Minibinder design against a Macellibacteroides fermentans DUF4468 domain-containing protein

Target sequence: MKYTLTFLTIVLMITSCNVENSKTNNIVDKFTWEVQLAGYDYEKLDEKGEIRLEDFILEFEKFPWIEQIESRNKIQEGCSPSLFVNDHKSSTCLWVSMTGDKKEYVYLIGYVYKKTVKDYYGPGNPKEINWVEIYLTDDAELVKRCYNLFFHRETAKLVKRLKKLEMYGEAESLQQ

Starting binder: MKDYRRILFRFKNKKGEPIEVILLVYKNGSVIVEAPTELDEDEVKKIEFYLKIHGLKLSKIIQV

Modelled complex:
């Protein structure tokens, strides 16, 4: 009951005056990030809030990648560990995941963007979907360089850099 | 009974040929794969690997 009333109050405040515009612009200009730990259901994400490039790089470096993939290998269920960064201005996401084991592992880099598909699922039925292109690298420094380009919104340079990598595949994103 | 998400997945096989499949992703994490042609063992493994990254399980493959 009180949650519903609180929600309505927040919605009304969002639709008012210059303060609402300031809050809306603040959200649109921000990057947020999420964490998916090994073994999570594919829809489960830990929302971490806003982040800047410098702090994300530190989080990427301290993230227990090897322990996570070893945990996934023991559990044999759920997702691989992943970090996601969302650019709300362009409705894009750059995610990184790791698979393998401590002796031989690889990063997957997913670049998610809005794509309009006219006949993807049938003629004359256009739909805007989240599309992901997935690339492989064993180079953590390259991963960090991709995030630098992403946070600086250098989209053409990011795409050009990713296309030099081996592409694993592309799909409609499981993330909504 | 049709409560699933329909996901397009594209990849290249060992010969560099494009392969396109439809993933029918059910709420319980089971996946039925719809393929236009019979898939070889390596192509199936590539699909299974993609599903494993997302914590999904291959249930069966249907040729359509």
């Amino acid at each position: 009951m009180k949650y519903t009333l609180t929600f309505l109050t927040i919605v009304l405040m969002i639709t008012s005056c210059n303060v609402e515009n300031s809050k809306t612009n603040n959200i649109v200009d921000k990057f947020t990030w999420e964490v998916q730990l090994a073994g999570y259901d594919y829809e489960k994400l830990d929302e971490k809030g806003e982040i800047r490039l410098e702090d994300f790089i530190l989080e990427f470096e301290k993230f227990p990648w090897i322990e996570q993939i070893e945990s996934r290998n023991k559990i044999q269920e759920g997702c691989s560990p992943s970090l996601f960064v969302n650019d709300h201005k362009s409705s894009t996401c750059l995610w990184v995941s790791m698979t393998g084991d401590k002796k031989e592992y690889v990063y997957l880099i997913g670049y998610v963007y809005k794509k309009t598909v006219k006949d993807y699922y049938g003629p004359g039925n256009p739909k805007e979907i989240n599309w992901v292109e997935i690339y492989l690298t064993d180079d953590a420094e390259l991963v960090k360089r991709c995030y630098n380009l992403f946070f600086h919104r250098e989209t053409a340079k990011l795409v050009k850099r990713l296309k030099k990598l081996e592409m694993y595949g592309e799909a409609e994103s499981l993330q909504q | 009974m049709k409560d699933y998400r329909r996901i397009l997945f594209r990849f290249k096989n060992k010969k560099g040929e494009p392969i396109e499949v439809i993933l029918l992703v059910y709420k319980n994490g089971s996946v039925i794969v719809e393929a236009p042609t019979e898939l070889d063992e390596d192509e199936v493994k590539k699909i299974e690997f993609y599903l494993k990254i997302h914590g999904l399980k291959l249930s069966k493959i249907i040729q359509v």

All structures, and all judgments of whether a change helped, hurt or preserved binding, were computed rather than measured.

1. The first mutant carried L8→K, F9→Y and L56→I. In the starting binder, the initial parent, strand residues L8 and F9 lay against target W131 and A171 respectively, and loop residue L56 against target Y42. The mutant was predicted to bind far more weakly, and no reliable complex emerged. A charge beside the tryptophan may have been costly, but no substitution was tested alone.

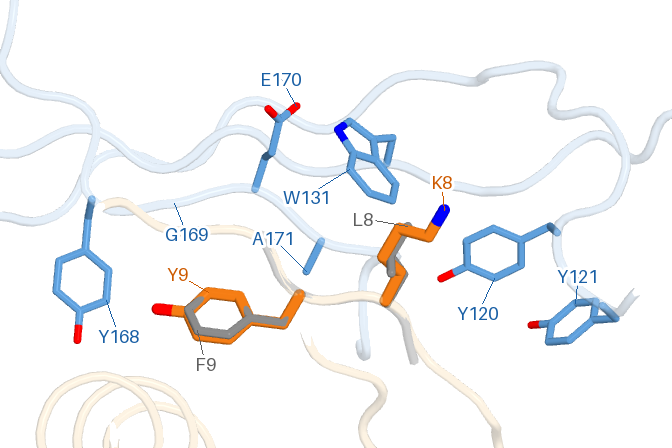
L8→K and F9→Y near target W131, Y168 and A171, with old side chains gray, new ones orange and target residues blue. In every panel, a dashed line is a polar contact in that particular model; the text counts only contacts that most of the models share.

2. R5→E and R10→Q removed two arginines from the binder's first strand. R5 had hydrogen-bonded to the backbone of target S173 and L174, while R10 paired backbones with target E170 and sat near the like-charged K115. Predicted engagement was severely impaired. E5 made no lasting contact, and Q10 paired with target E172 instead, suggesting that the strand had slipped out of register.

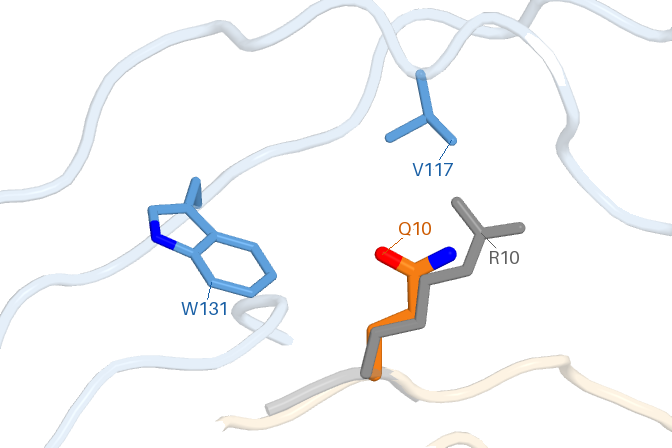
R10→Q near target V117 and W131, with the old binder overlaid on the new pose.

3. F9→K, V25→A and K46→L altered binder residues touching target A171, Y42 and Y168, respectively. The result was a much looser predicted binder than the parent, with no dependable pose. Losing hydrophobic bulk at positions 9 and 25 was a possible cause.

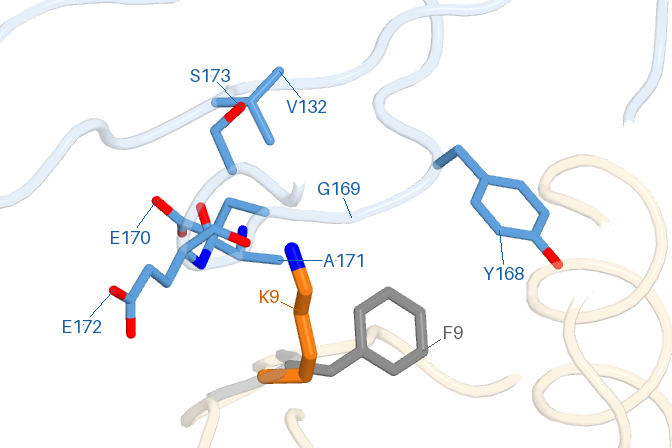
F9→K near target Y168 and A171, with the mutant overlaid on the parent's pose.

4. L8→M changed the residue that covered target W131 and paired backbones with E172, and K52→E changed a helix residue beside target R72. The modeled complex was essentially unaffected, and the parent was kept. Both new residues retained these contacts. Methionine seemed an adequate hydrophobic stand-in, while the charge reversal beside R72 produced no salt bridge.

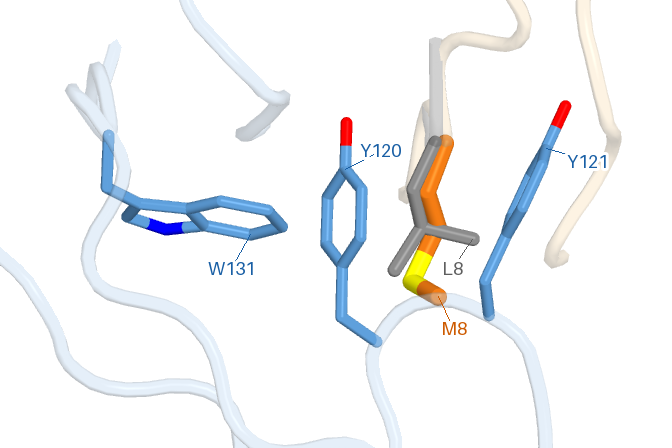
L8→M beside target Y120, Y121 and W131.

5. R6→P, K52→S and I53→V came next. R6 had grazed target Y121 and E172, K52 rested on target R72, and I53 touched target L108 and shared a backbone hydrogen bond with S80. Predicted binding improved, and this mutant became the parent. P6 packed against and hydrogen-bonded to target Y121, S52 hydrogen-bonded to target R72, and V53 kept the isoleucine's contacts. Binder R5 also gained a salt bridge to target E172, and L8 a backbone hydrogen bond to target Y120. Proline may have steadied the strand, though the credit could not be divided.

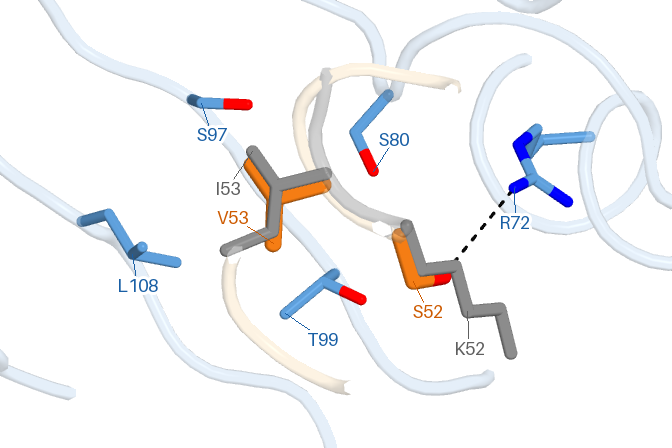
I53→V and K52→S near target R72, S80, T99 and L108.

6. L8→Y enlarged the side chain against target Y120 and W131, and F11→L shrank one that brushed target Y168 and G169. Of parent and mutant, the parent was by far the better predicted binder. Y8 still touched both rings but lost the hydrogen bond to Y120, and L11 made no stable contact. The R5 salt bridge also disappeared, although binder R10 gained one with target E170. The tyrosine may have crowded the site, or F11 may have supported the binder's fold.

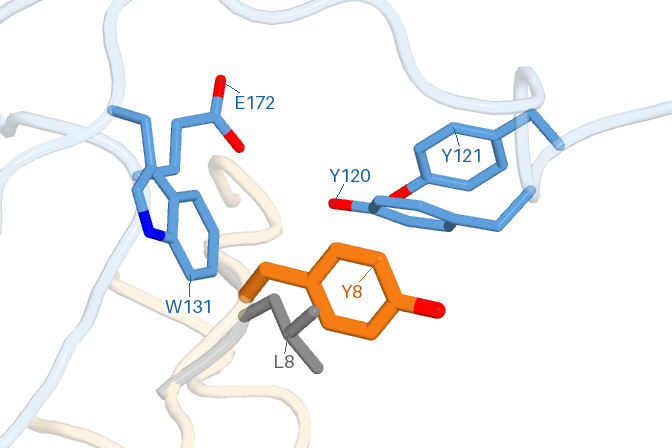
L8→Y among target Y120, Y121, W131 and E172.

7. This mutant combined R5→L, L8→F and F49→P. R5 had bridged to target E172, L8 packed on target Y120 and W131, and helix residue F49 covered target T99 and Y168. Predicted binding was far weaker than the parent's, with no credible pose. Leucine cannot replace arginine's polar bonds, and proline tends to break helices, so several causes were plausible.

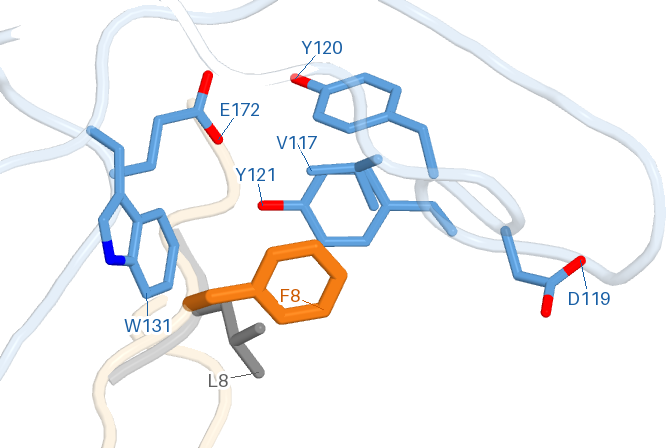
L8→F near target V117, Y120, Y121 and W131.

8. L8→E and Y26→E put acids in place of the leucine on target Y120 and W131 and a tyrosine that skimmed target Y42. Modeled engagement was badly impaired. E8 no longer packed on the rings and only grazed target E170 through E172, E26 held no contact, and binder R5 lost its hydrogen bonds to the target backbone. A carboxylate probably suited neither the aromatic patch nor the acidic target strand.

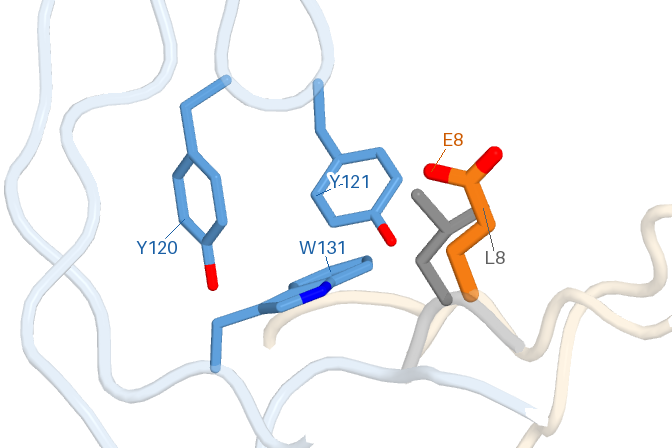
L8→E near target Y120, Y121 and W131.

9. R5→N shortened the residue that reached target E172, S173, L174 and Q176, while K57→E changed a loop residue with no regular target contact. The mutant was a looser predicted binder than the parent. Neither new residue engaged the target, and binder L8 lost its hydrogen bond to target Y120. Asparagine likely lacked the reach and charge for arginine's role.

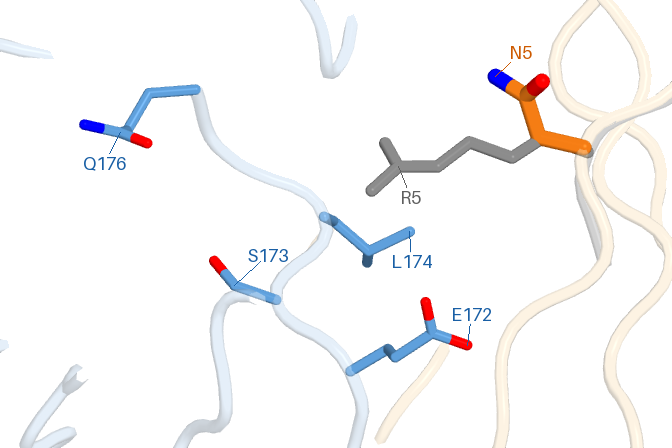
R5→N near target E172, S173, L174 and Q176.

10. F11→E, V53→A and L56→R replaced hydrophobic binder residues. F11 had lain at the edge of target Y168 and G169, V53 against target L108, and L56 against target Y42 and L174. The modeled complex was greatly destabilized and had no trustworthy pose. Stripping nonpolar surface while adding charges could have harmed the interface, the fold or both.

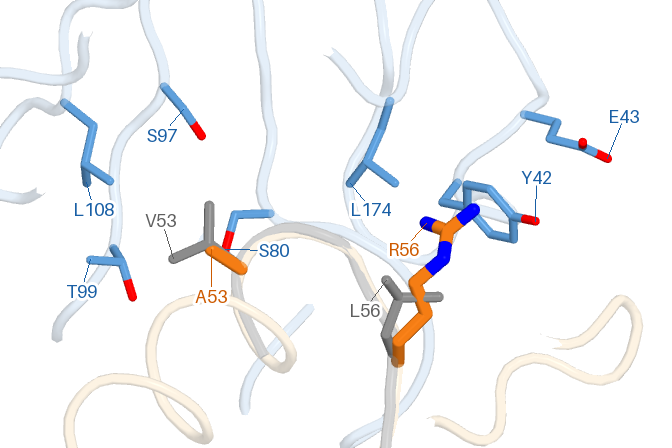
V53→A and L56→R near target Y42, L108 and L174, with the mutant overlaid on the parent's pose.

11. I7→F, F9→R and H54→V changed residues that packed on target E172, Y168 and L174, respectively. Predicted binding fell far below the parent's. F7 spread across target E172 through L174, R9 hydrogen-bonded to the target E170 backbone, and V54 still touched target L174. However, binder R5 lost its salt bridge and hydrogen bonds, perhaps because the larger F7 intruded on the same stretch of target.

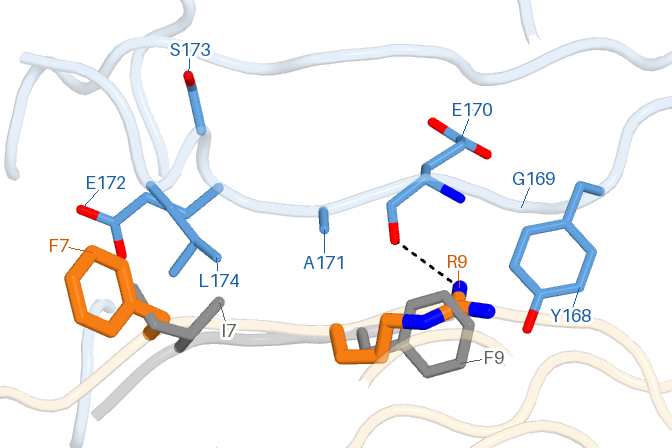
I7→F and F9→R along target Y168 through L174.

12. I7→L altered the branching of the residue on target E172, and G55→S added a side chain to a binder loop just reaching target G78 and C79. The parent was much the better predicted binder of the two. L7 gained contacts with target Y121 and L174, and S55 pressed on target D41, Y42, G78 and C79. Yet binder L8 left target Y120, and V53 left target L108. The new contacts may have shifted the binder away from a better fit.

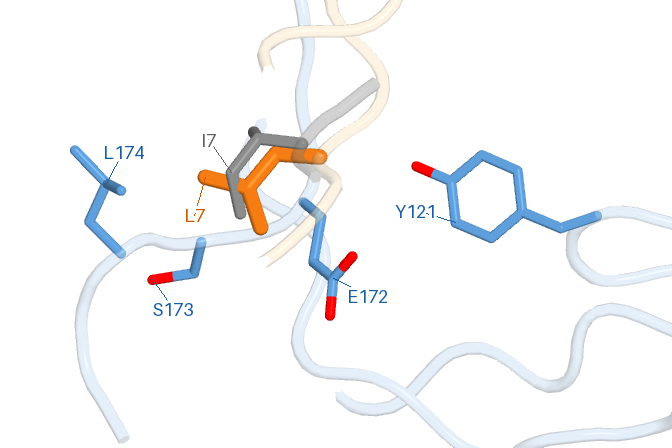
I7→L near target Y121, E172, S173 and L174.

13. A35→S and P36→K fell at the end of the binder's third strand and in the following loop, where neither residue held a target contact. This mutant was predicted to bind more tightly and became the parent. Neither new residue engaged the target either, so the contacts did not explain the gain.

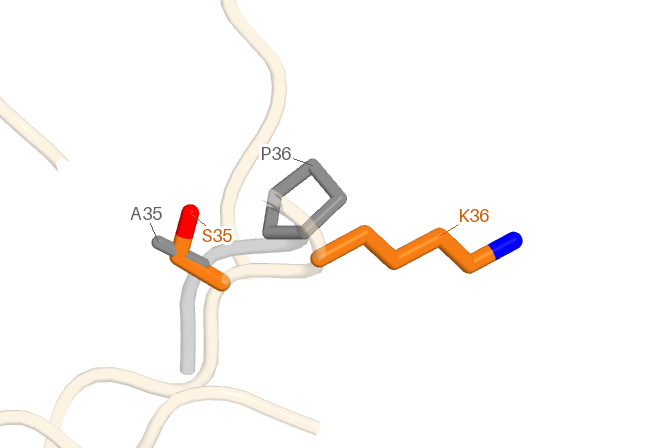
A35→S and P36→K, with no target residue close enough to be drawn.

14. D42→E and V44→I lengthened two binder helix residues that had no consistent target contact. Predicted engagement was preserved, and the parent stayed. E42 and I44 also remained off the interface, as might be expected for such conservative substitutions.

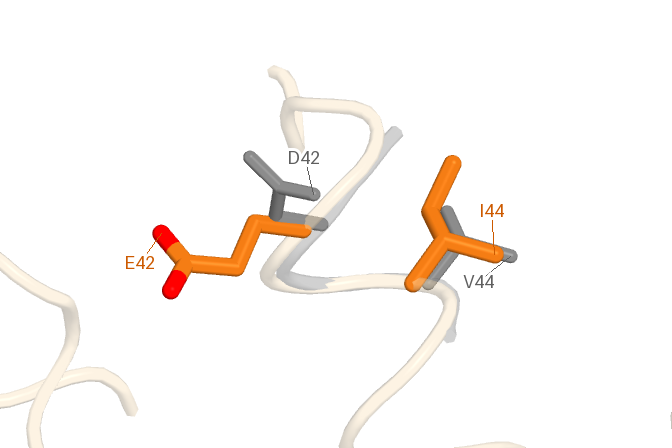
D42→E and V44→I, with no target residue near enough to be shown.

15. L8→I and F9→H returned to the first strand, where L8 packed on target Y120 and W131 and F9 now only skirted target Y168 through A171. The mutant was a tighter predicted binder and became the parent. I8 kept the aromatic packing and the backbone pairing with target E172, though not the hydrogen bond to Y120. H9 hydrogen-bonded to target Y168 and packed on it and A171. Binder F49 also reached target L108, and V53 reached target T99. Isoleucine's preference for strands and histidine's compact polar ring may both have helped.

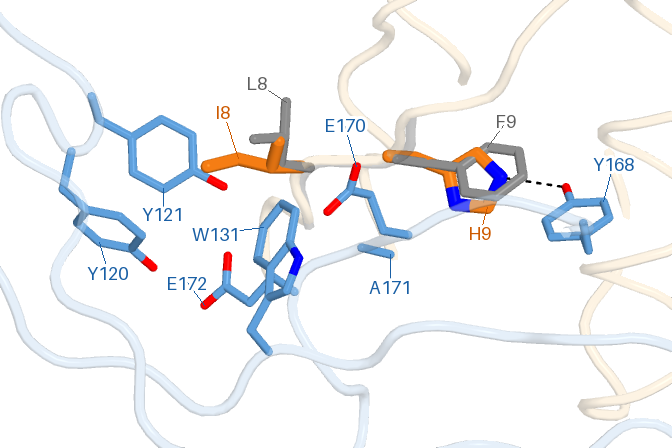
L8→I and F9→H near target Y120, W131, Y168 and A171.

16. K27→L changed a loop residue at the fringe of target Y42, and K46→L a helix residue that packed on and hydrogen-bonded to target Y168. The modeled complex was about as stable as before, and the parent was retained. L27 gained a backbone hydrogen bond to Y42, while L46 held Y168 only through its backbone. Either the lysine's side-chain contacts were dispensable or the two effects offset each other.

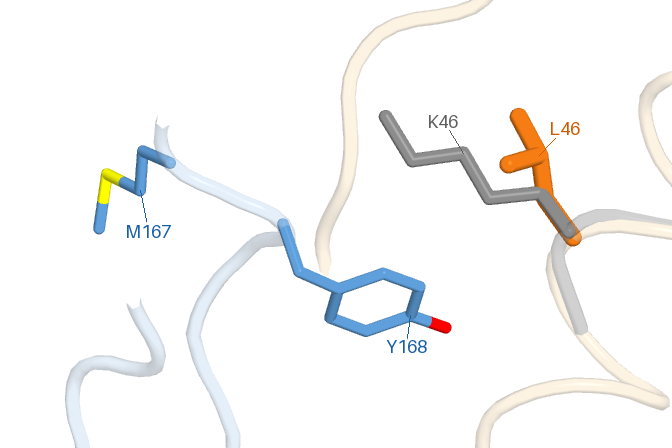
K46→L beside target M167 and Y168.

17. P6→V and K46→V replaced the proline on target Y121 and the lysine on target Y168. Predicted binding dropped sharply. Both valines still packed on those tyrosines, and V6 gained a backbone hydrogen bond to target Y120. However, binder H9 lost its hold on target Y168, and the R5 salt bridge broke. Removing proline's constraint or placing a beta-branched residue in the helix may have disturbed these contacts.

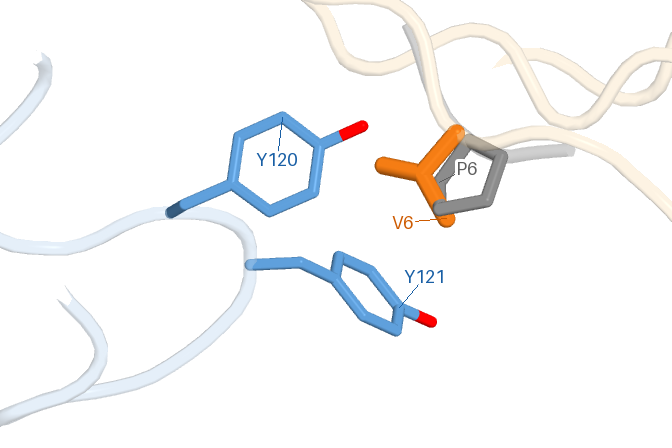
P6→V beside target Y120 and Y121.

18. R10→K, F11→L and Y26→W were made together. R10 had packed on target W131 and E170, while F11 lightly touched target Y168 and G169, and Y26 grazed target Y42. Of the two designs, the parent was the far stronger predicted binder. K10 and W26 kept their predecessors' contacts, but L11 drew away, and binder K46 lost its side-chain contacts with target Y168. Every mutant lacking F11 fared much worse, hinting at a structural role, although that position was never changed alone.

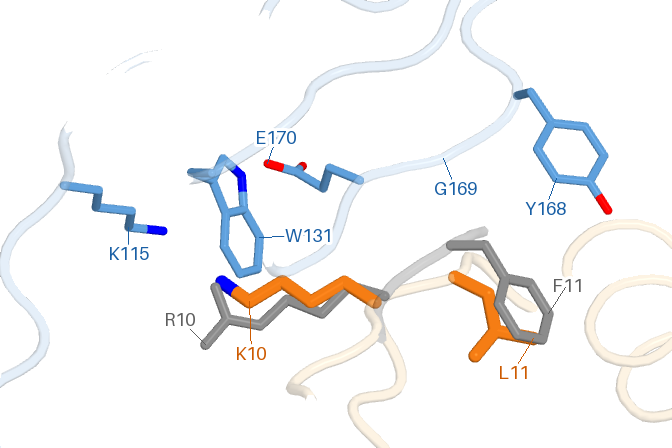
R10→K and F11→L near target K115, W131, Y168 and E170.

The best design was mutant 15, which carried R6→P, L8→I, F9→H, A35→S, P36→K, K52→S and I53→V. It was predicted to bind far better than the starting binder, with a confidently modeled interface.

Final binder: MKDYRPIIHRFKNKKGEPIEVILLVYKNGSVIVESKTELDEDEVKKIEFYLSVHGLKLSKIIQV

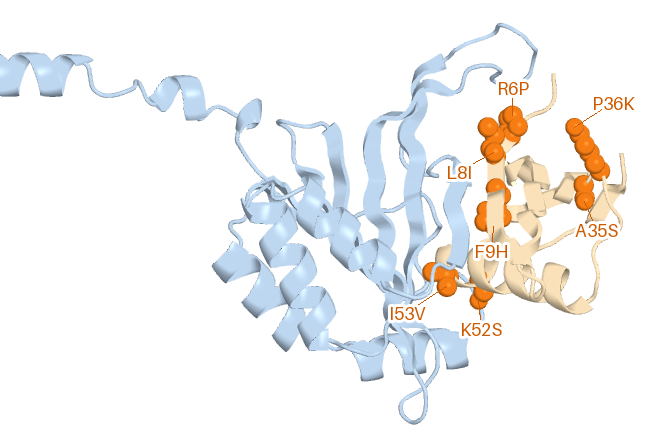
The final complex, with the target pale blue, the binder pale orange and side chains that differ from the start shown as orange spheres.

The predictions favored a binder strand paired with target E170 and E172 through positions 10 and 8. Along that strand, they favored arginine at 5 for target E172 and the nearby backbone, proline at 6 against target Y121, and isoleucine at 7. Position 8 suited an aliphatic side chain against target Y120 and W131, and position 9 a histidine for target Y168. The best design also kept R10 on target W131, with F11 beside it.

On the binder's helix, the favored arrangement placed aromatic F49 and Y50 against target Y168 and its hydrophobic neighbors, a small polar S52 at target R72, and V53 on target T99 and L108. Binder V25 and L56 covered target Y42, and H54 lay on target W95 and L174.

The predictions disfavored mutants that replaced R5 or F11, put a charged or aromatic residue at 8, or put tyrosine or a basic residue at 9. Mutants that altered I7, G55 or L56 also did poorly. These preferences were inferred from combined substitutions, but added contacts repeatedly failed to improve predicted binding when established ones were lost.